The starting design is a nanobody against a Rho guanine nucleotide exchange factor from Thalictrum thalictroides.

Target sequence: MASFNVSIQESSDPAGKKPQKDSSKNAPLDGNVVFLVFCREDPVSEEELRDYLSSTYGDVVEEIVMEEIDILRQEQPLYARVTFRSQATVDAIMDGNERIQFVINGKHVWARIYIPRE

Starting design: QVQLQESGGGLVQAGSSLRLACAATGSNVRINAMGWYRQAPGKQRGMVAIIIGSTLIFYADSVKGRFTISRDNAKNTVYLQMNSLKPEDTATYYCHALVRSTIGGVVVHELYWGQGTQVTVSS

Computed backbone of the complex, before any changes:
């Protein structure tokens, strides 16, 4: 909706998780999965993330998997994996960058292509 | 700092055509995605058409074959050609753009929306 923050804010806590560097060439790459990392102080819910992606790109999301958390300890997810319907969508979003940052409801979210370990 | 300027809305008869335009203005702006959404009173905003990157185009099923989205990268402008308009196309049409910036070496994608332009289709 119209109240989306247009200011650019940098996160001080970039994604600490790195793509697997090894021999993934002998298996098909899942280039349609994007790994997202949230700031501790600015959690992003699955609903917020789904709303942002659909309003930004349309019906492009196949699945969102949030970090498993302990709700009894009131933990918040700090990362998620988003599976897009096609690799072409991910390639267009990333536009040749290894990582980018989204601004979702004024919250900075790091994004990179997810490369699972083999 | 990025402004989206919409134009081309209005009142037309069913079966007519209309062309919307939305220009993104600002210094050194690179657009990753641009498109159109619409909202009728009492309904949620829904996607109409979007261009992601240079070549990926999606349309809502309700407009396929009637609407055509296009983009002029030199002008940072997106167009929506709306043919064979129907009363159910009546809505406020919103332009949106995903703007790519580099701030302190970080590539940031930020979503901007236009103010909306009214399209009214009478029978």
């Amino acid at each position: 909706m119209a109240s989306f923050n247009v200011s650019i804010q940098e996160s001080s806590d970039p994604a600490g998780k790195k793509p697997q560097k090894d021999s993934s060439k002998n298996a098909p790459l899942d280039g349609n999965v994007v790994f997202l990392v949230f700031c501790r102080e600015d959690p992003v819910s699955e609903e917020e993330l789904r709303d942002y992606l659909s309003s930004t790109y349309g019906d492009v999301v196949e699945e969102i998997v949030m970090e498993e958390i302990d709700i009894l300890r009131q933990e918040q997810p700090l990362y998620a994996r988003v599976t897009f319907r096609s690799q072409a969508t991910v390639d267009a979003i990333m536009d040749g960058n290894e990582r980018i940052q989204f601004v979702i409801n004024g919250k900075h979210v790091w994004a990179r292509i997810y490369i699972p370990r083999e | 700092q990025v402004q989206l300027q919409e134009s081309g809305g209005g009142l037309v008869q069913a079966g007519s055509s209309l062309r919307l335009a939305c220009a993104a203005t600002g210094s050194n702006v690179r657009i990753n995605a641009m498109g159109w959404y619409r909202q009728a009173p009492g309904k949620q905003r829904g996607m109409v058409a979007i261009i992601i990157g240079s070549t990926l185009i999606f349309y809502a099923d309700s407009v396929k074959g009637r609407f055509t989205i296009s983009r002029d990268n030199a002008k940072n402008t997106v167009y929506l050609q709306m043919n064979s308009l129907k009363p159910e196309d009546t809505a406020t049409y919103y332009c949106h753009a995903l703007v790519r910036s580099t701030i302190g070496g970080v590539v940031v994608h930020e979503l901007y929306w236009g103010q909306g332009t009214q399209v009214t289709v009478s029978s």

Numbering is sequential along each chain, not by an antibody scheme. The binder's Ile50, Ile52 and Leu98 gather around Tyr57 on a target helix, while framework Tyr37 and CDR3 His96 hydrogen-bond to that helix's backbone. Farther along CDR3, Val107 and His109 pair backbone to backbone with the target strand containing Gln101 and Val103. All structures and effects on binding are computed with a model, not measured.

## Trial 1

The binder takes tryptophan in place of Ala33 and lysine in place of Leu111, which graze target Tyr57 and Thr56, respectively. The modelled interface deteriorates sharply, and no reliable pose emerges. Tryptophan may be too bulky here, though the new charge could also contribute.

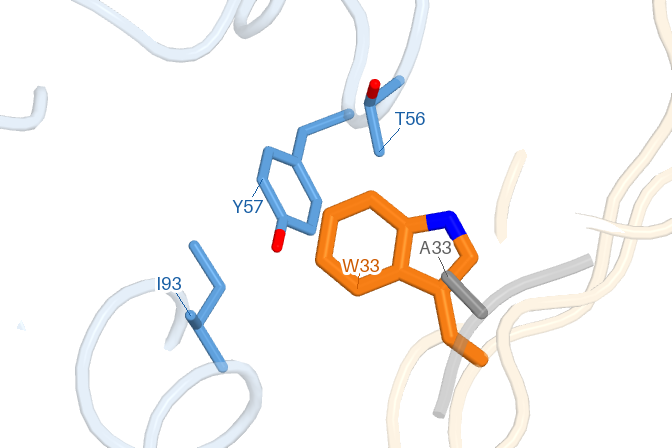
Tryptophan (orange) in place of Ala33 (gray), with target Thr56, Tyr57 and Ile93 (blue). These views use one predicted model apiece and draw its polar contacts as dashes; a bond that most other predictions lack is treated as absent in the text.

## Trial 2

Serine goes in place of Gly53, which brushes target Ala92, and phenylalanine in place of Leu98, which rests on target Thr56 and Tyr57. The modelled interaction gets much weaker. The binder cannot be placed with confidence, so crowding by either larger side chain is only a guess.

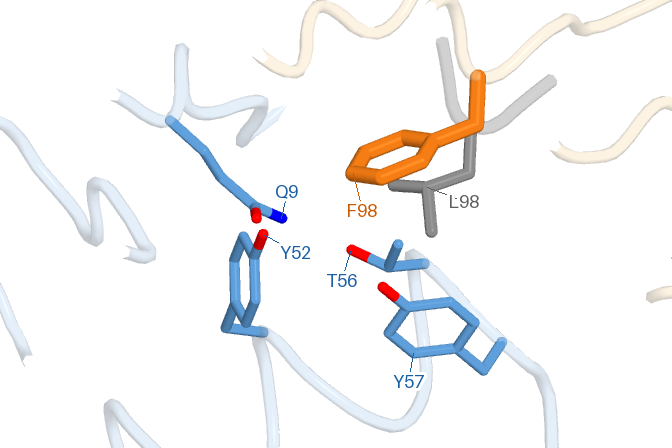
Phenylalanine in place of Leu98, near target Tyr52, Thr56 and Tyr57.

## Trial 3

CDR2 receives valine in place of Ile52, which lies against target Tyr57 and Ala92, and isoleucine in place of Leu56, which meets target Ala88 and Thr89. The modelled interface deteriorates. Val52 loses Ala92 and Ile56 loses Thr89, suggesting thinner coverage of that target helix.

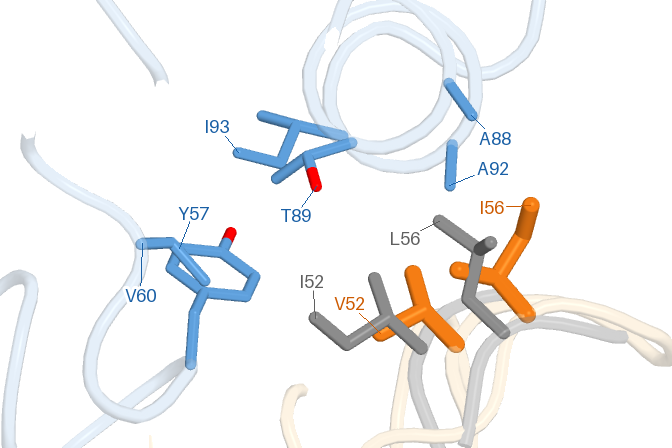
Valine in place of Ile52 and isoleucine in place of Leu56, with target Tyr57, Ala88, Thr89 and Ala92.

## Trial 4

The sole substitution is leucine in place of His109, which sits against target Ile100 and Phe102. The modelled interaction gets stronger, and this becomes the running best. Leu109 keeps the same partners and backbone hydrogen bonds, so a nonpolar side chain probably suits this hydrophobic patch better than a polar ring.

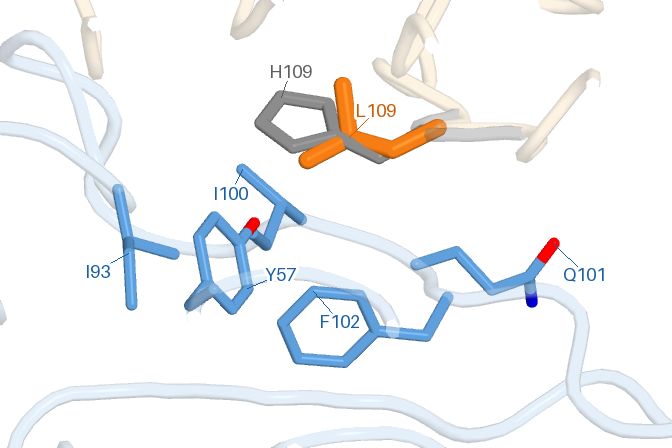
Leucine in place of His109, beside target Ile100, Gln101 and Phe102.

## Trial 5

This trial puts leucine in place of Asn32, lightly touching target Tyr57, Ala92, Ile93 and Asp95, and tyrosine in place of Arg100, grazing target Asn97. The result is a weaker modelled interaction. Leu32 packs against target Ala92 and Ile93, and Tyr100 bonds to their backbone. However, binder Ile52 loses target Ala92, and Leu109 loses its bond to target Val103, which may outweigh the gains.

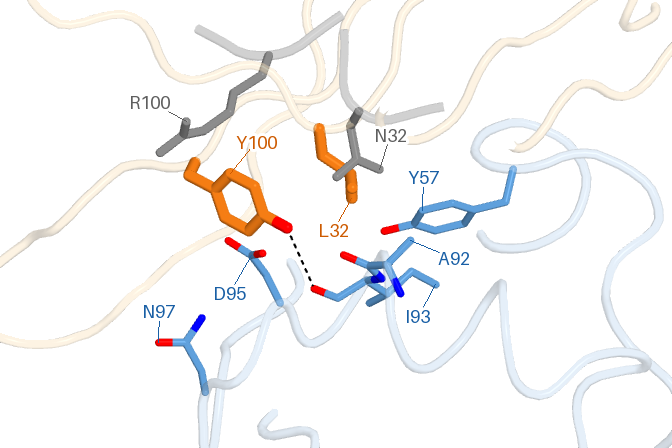
Leucine in place of Asn32 and tyrosine in place of Arg100, with target Ala92, Ile93, Asp95 and Asn97.

## Trial 6

Leucine in place of Ile52 accompanies tryptophan in place of Val106. Ile52 contacts target Tyr57 and Ala92, and Val106 contacts target Gln101 and Trp110. The modelled interface deteriorates greatly. Leu52 adds target Thr89 and Ile93, while Trp106 trades Gln101 for target Asp13 and Arg99. The broader contacts do not explain the loss.

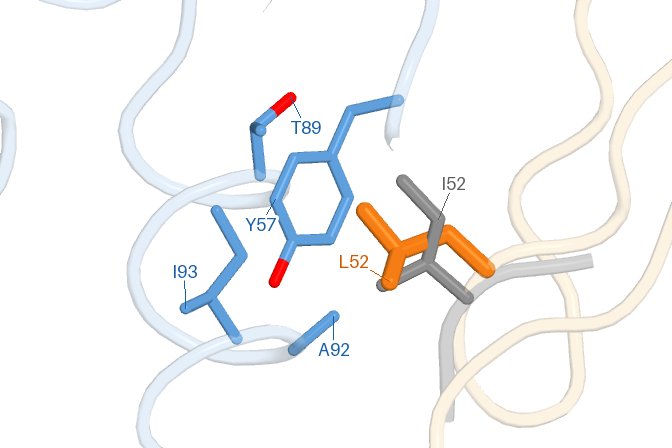
Leucine in place of Ile52, among target Tyr57, Thr89, Ala92 and Ile93.

## Trial 7

Isoleucine goes in place of Val108, which skims target Gln101, Val103 and His108. The modelled interface is essentially unchanged, and the running best stands. Ile108 only brushes Gln101 and Val103, so its extra carbon probably buries little surface.

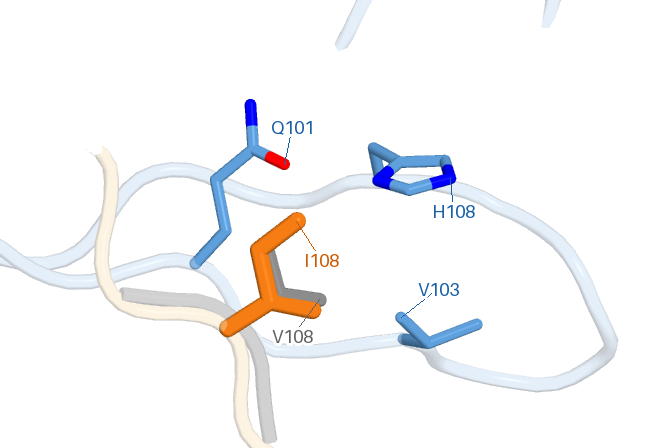
Isoleucine in place of Val108, near target Gln101, Val103 and His108.

## Trial 8

CDR3 takes leucine in place of His96, which hydrogen-bonds to the backbone of target Thr56, and phenylalanine in place of Val107, which leans on target Ile100. The modelled interaction weakens. Leucine's side chain cannot make that bond, and Phe107 meets target Asn97 instead of Ile100. Binder Ile50 also loses target Tyr57. Any of these losses could matter.

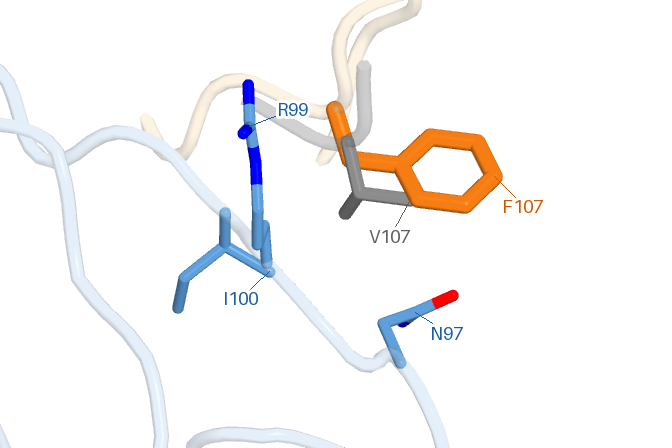
Phenylalanine in place of Val107, with the old binder overlaid on the new pose, near target Asn97, Arg99 and Ile100.

## Trial 9

Isoleucine in place of Leu56 comes with leucine in place of Phe58. Leu56 currently touches target Ala88, Thr89 and Ala92, and Phe58 rests on target Val60. The modelled interface improves, and both substitutions carry forward. Ile56 keeps only Ala88, and Leu58 just reaches target Tyr57 and Val60. These lighter contacts leave the gain unexplained.

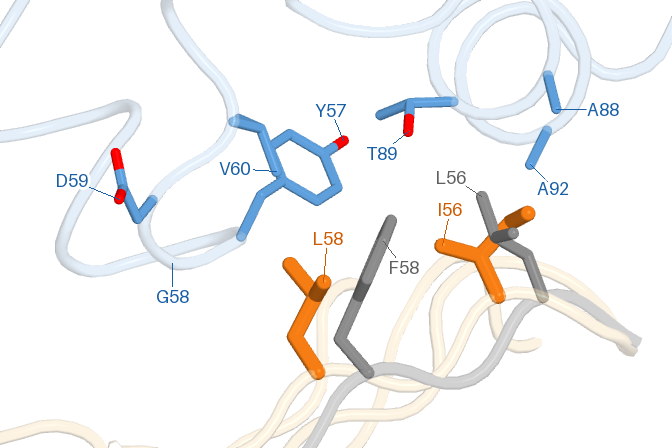
Isoleucine in place of Leu56 and leucine in place of Phe58, with target Tyr57, Val60, Ala88 and Thr89.

## Trial 10

Valine goes in place of Ile50, a neighbor of target Tyr57, and leucine in place of Val106, which lies on target Gln101 and Trp110. The modelled interaction holds about level, so neither is kept. Val50 loosens from Tyr57, while Leu106 retains both partners. These modest size changes appear tolerable together.

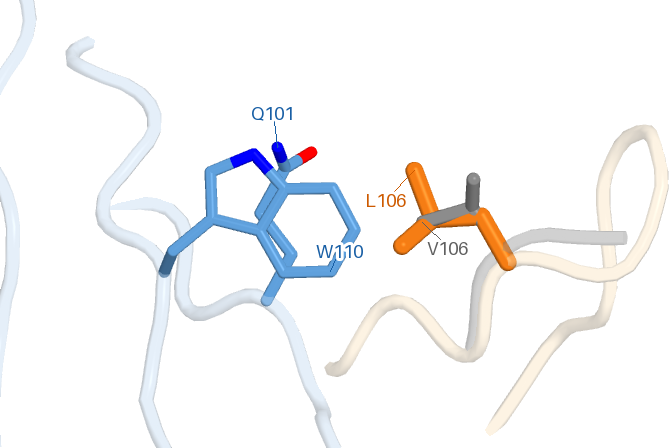
Leucine in place of Val106, beside target Gln101 and Trp110.

## Trial 11

The binder gets lysine in place of both Arg30 and Arg100. Each arginine grazes target Asp95, and Arg100 also brushes target Asn97. Little changes in the modelled interface, and the arginines stay. Lys100 forms a salt bridge with Asp95 while Lys30 loses steady contact, perhaps an even exchange.

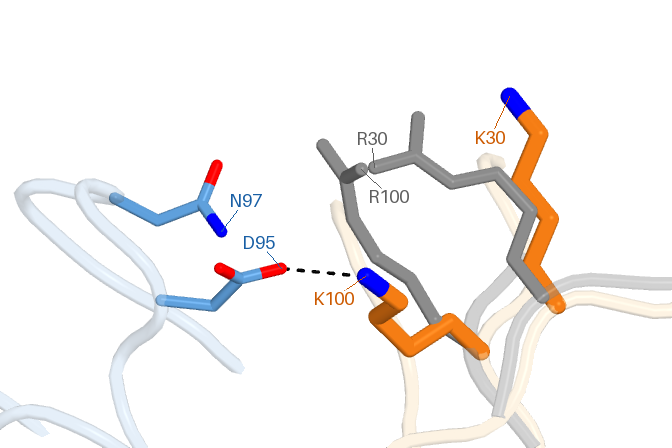
Lysines in place of Arg30 and Arg100, with target Asp95 and Asn97.

## Trial 12

Isoleucine in place of Val108 returns on the current running best, where the valine packs against target Gln101. The modelled interaction stays about as strong, and valine remains. Ile108 makes only glancing contact with target Gln101, Val103 and His108, consistent with a peripheral side chain.

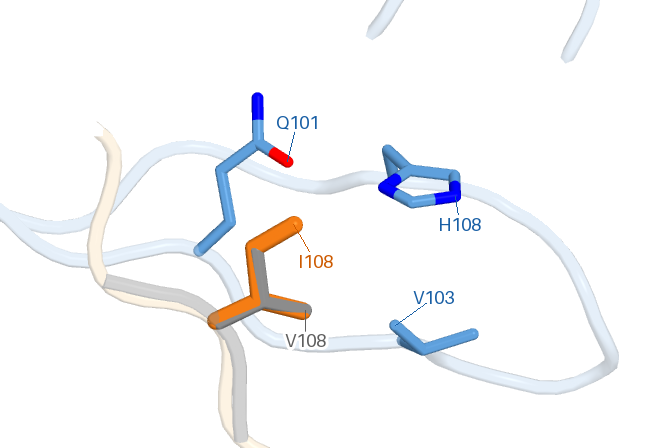
Isoleucine in place of Val108, alongside target Gln101, Val103 and His108.

## Trial 13

Glutamine goes in place of Ile52, which contacts target Tyr57, and arginine in place of Ile56, which contacts target Ala88. The modelled interface deteriorates severely. Gln52 keeps Tyr57, but Arg56 only skims target Val60 and Thr89. The pose shifts, and binder Asn32 loses hydrogen bonds to target Tyr57 and Ile93. This largely nonpolar patch probably accommodates one or both polar side chains poorly.

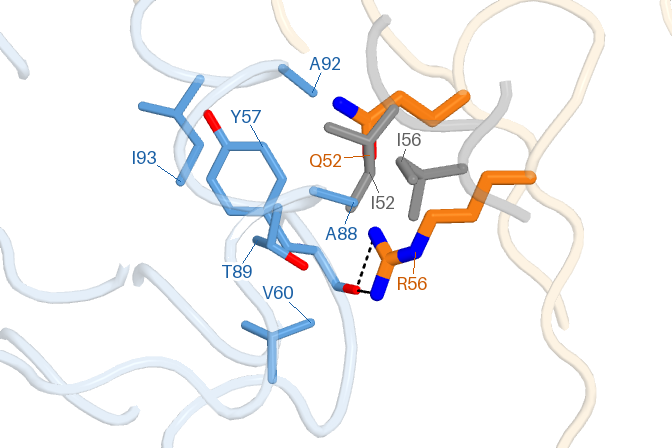
Glutamine in place of Ile52 and arginine in place of Ile56, with target Tyr57, Val60, Ala88 and Thr89.

## Trial 14

Methionine in place of Val106 is paired with isoleucine in place of Leu109. Val106 meets target Gln101 and Trp110, and Leu109 meets target Ile100 and Phe102. The modelled interaction is much the same, and neither is retained. Met106 keeps only Trp110, while Ile109 preserves leucine's contacts, suggesting that its patch accepts either isomer.

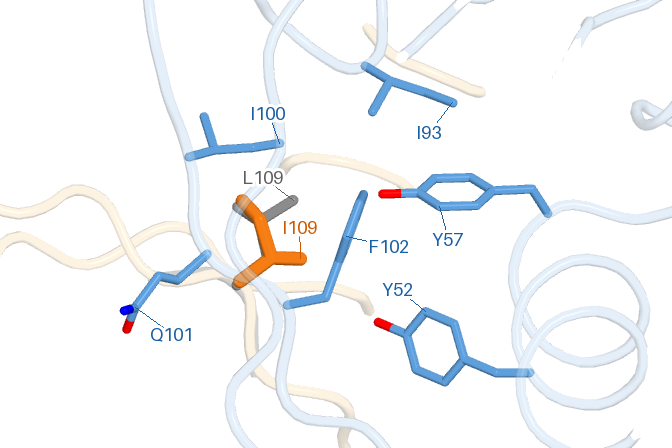
Isoleucine in place of Leu109, near target Ile100, Gln101 and Phe102.

## Trial 15

The substitutions are histidine in place of Leu58, which brushes target Tyr57 and Val60, and methionine in place of Val108, which rests on target Gln101. The modelled interaction gets weaker. His58 packs against Val60 and Met108 adds target Val103, so closer contact does not ensure a gain. A polar ring against valine may be costly, as may the lost bond between binder Tyr37 and target Ser54.

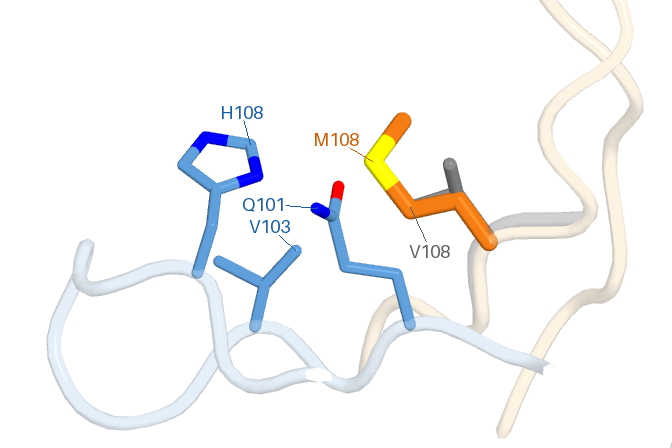
Methionine in place of Val108, with target Gln101, Val103 and His108.

## Trial 16

Serine goes in place of Met34, which has no consistent target contact, and asparagine in place of Leu98, which lies against target Thr56 and Tyr57. The modelled interface improves, and both join the running best. Asn98 stays on Thr56 and hydrogen-bonds to target Tyr52 and Tyr57, while binder Arg30 gains a salt bridge to target Asp95. An amide plausibly suits the tyrosine hydroxyls, though Ser34, still without steady contact, could help indirectly.

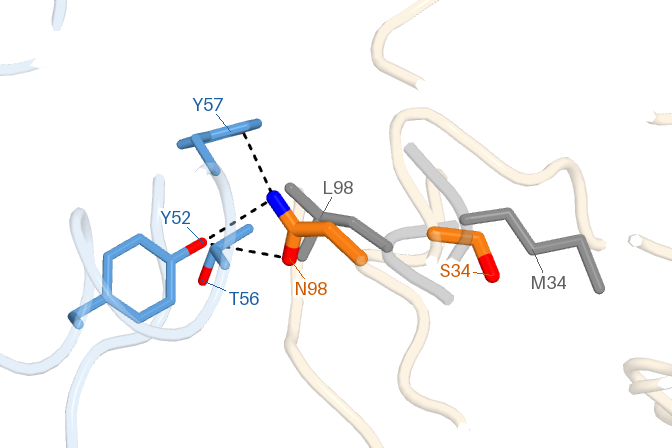
Asparagine in place of Leu98 and serine in place of Met34, with target Tyr52, Thr56 and Tyr57.

## Trial 17

Leucine goes in place of Ile56, which touches target Ala88, and isoleucine in place of Val108, which grazes target Gln101 and Val103. With the modelled interface about unchanged, the running best stands. Leu56 regains target Thr89, and Ile108 stays peripheral. The isomers seem interchangeable at position 56, which indirectly points to Val52 for the loss in trial 3 and Leu58 for the gain in trial 9.

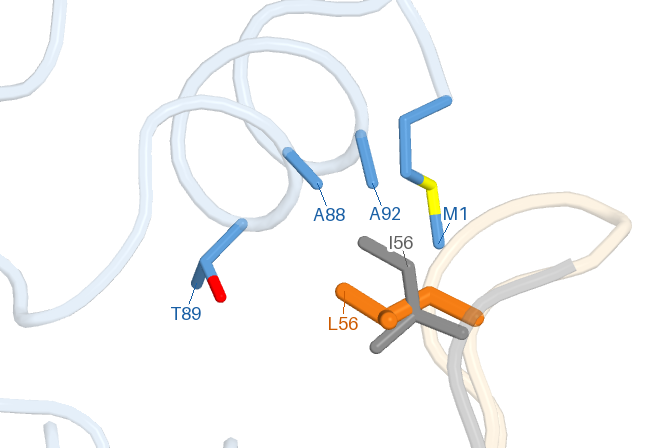
Leucine in place of Ile56, near target Ala88, Thr89 and Ala92.

## What the predictions favor

The overall best design comes from trial 16: QVQLQESGGGLVQAGSSLRLACAATGSNVRINASGWYRQAPGKQRGMVAIIIGSTIILYADSVKGRFTISRDNAKNTVYLQMNSLKPEDTATYYCHANVRSTIGGVVVLELYWGQGTQVTVSS

It carries Ser34, Ile56, Leu58, Asn98 and Leu109. Its interface is confidently predicted, and its modelled interaction is far stronger than the starting design's.

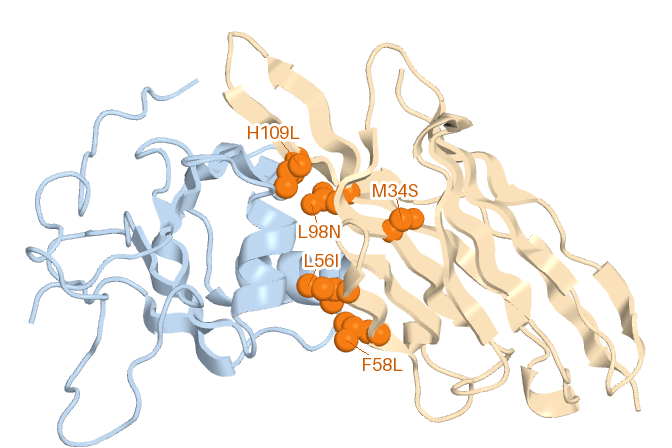
The final complex, with the target pale blue, the binder pale orange and side chains that differ from the start as orange spheres.

Around target Tyr57 and the Ala88 helix, the predictions favor aliphatic binder side chains: isoleucine at 52, isoleucine or leucine at 56, and leucine at 58. Beside these they favor hydrogen bonding, with binder Asn98 (tested only alongside Ser34) reaching target Tyr52 and Tyr57, and binder Asn32, Tyr37 and His96 engaging the target backbone.

Along the target strand, they favor backbone pairing through binder positions 107 and 109, with leucine or isoleucine at 109 over target Ile100 and Phe102. Leu109 is the only gain isolated by a single substitution. Modest aliphatic changes at binder positions 50, 106 and 108 appear tolerated but offer no predicted benefit.

The predictions disfavor designs with bulky aromatics at binder positions 33, 98, 106 or 107, polar residues at 52, 56 or 58, or leucine in place of Asn32 or His96. Even valine or leucine at 52 is suspect. All these cautions come from paired substitutions, so the blame on any one residue remains uncertain.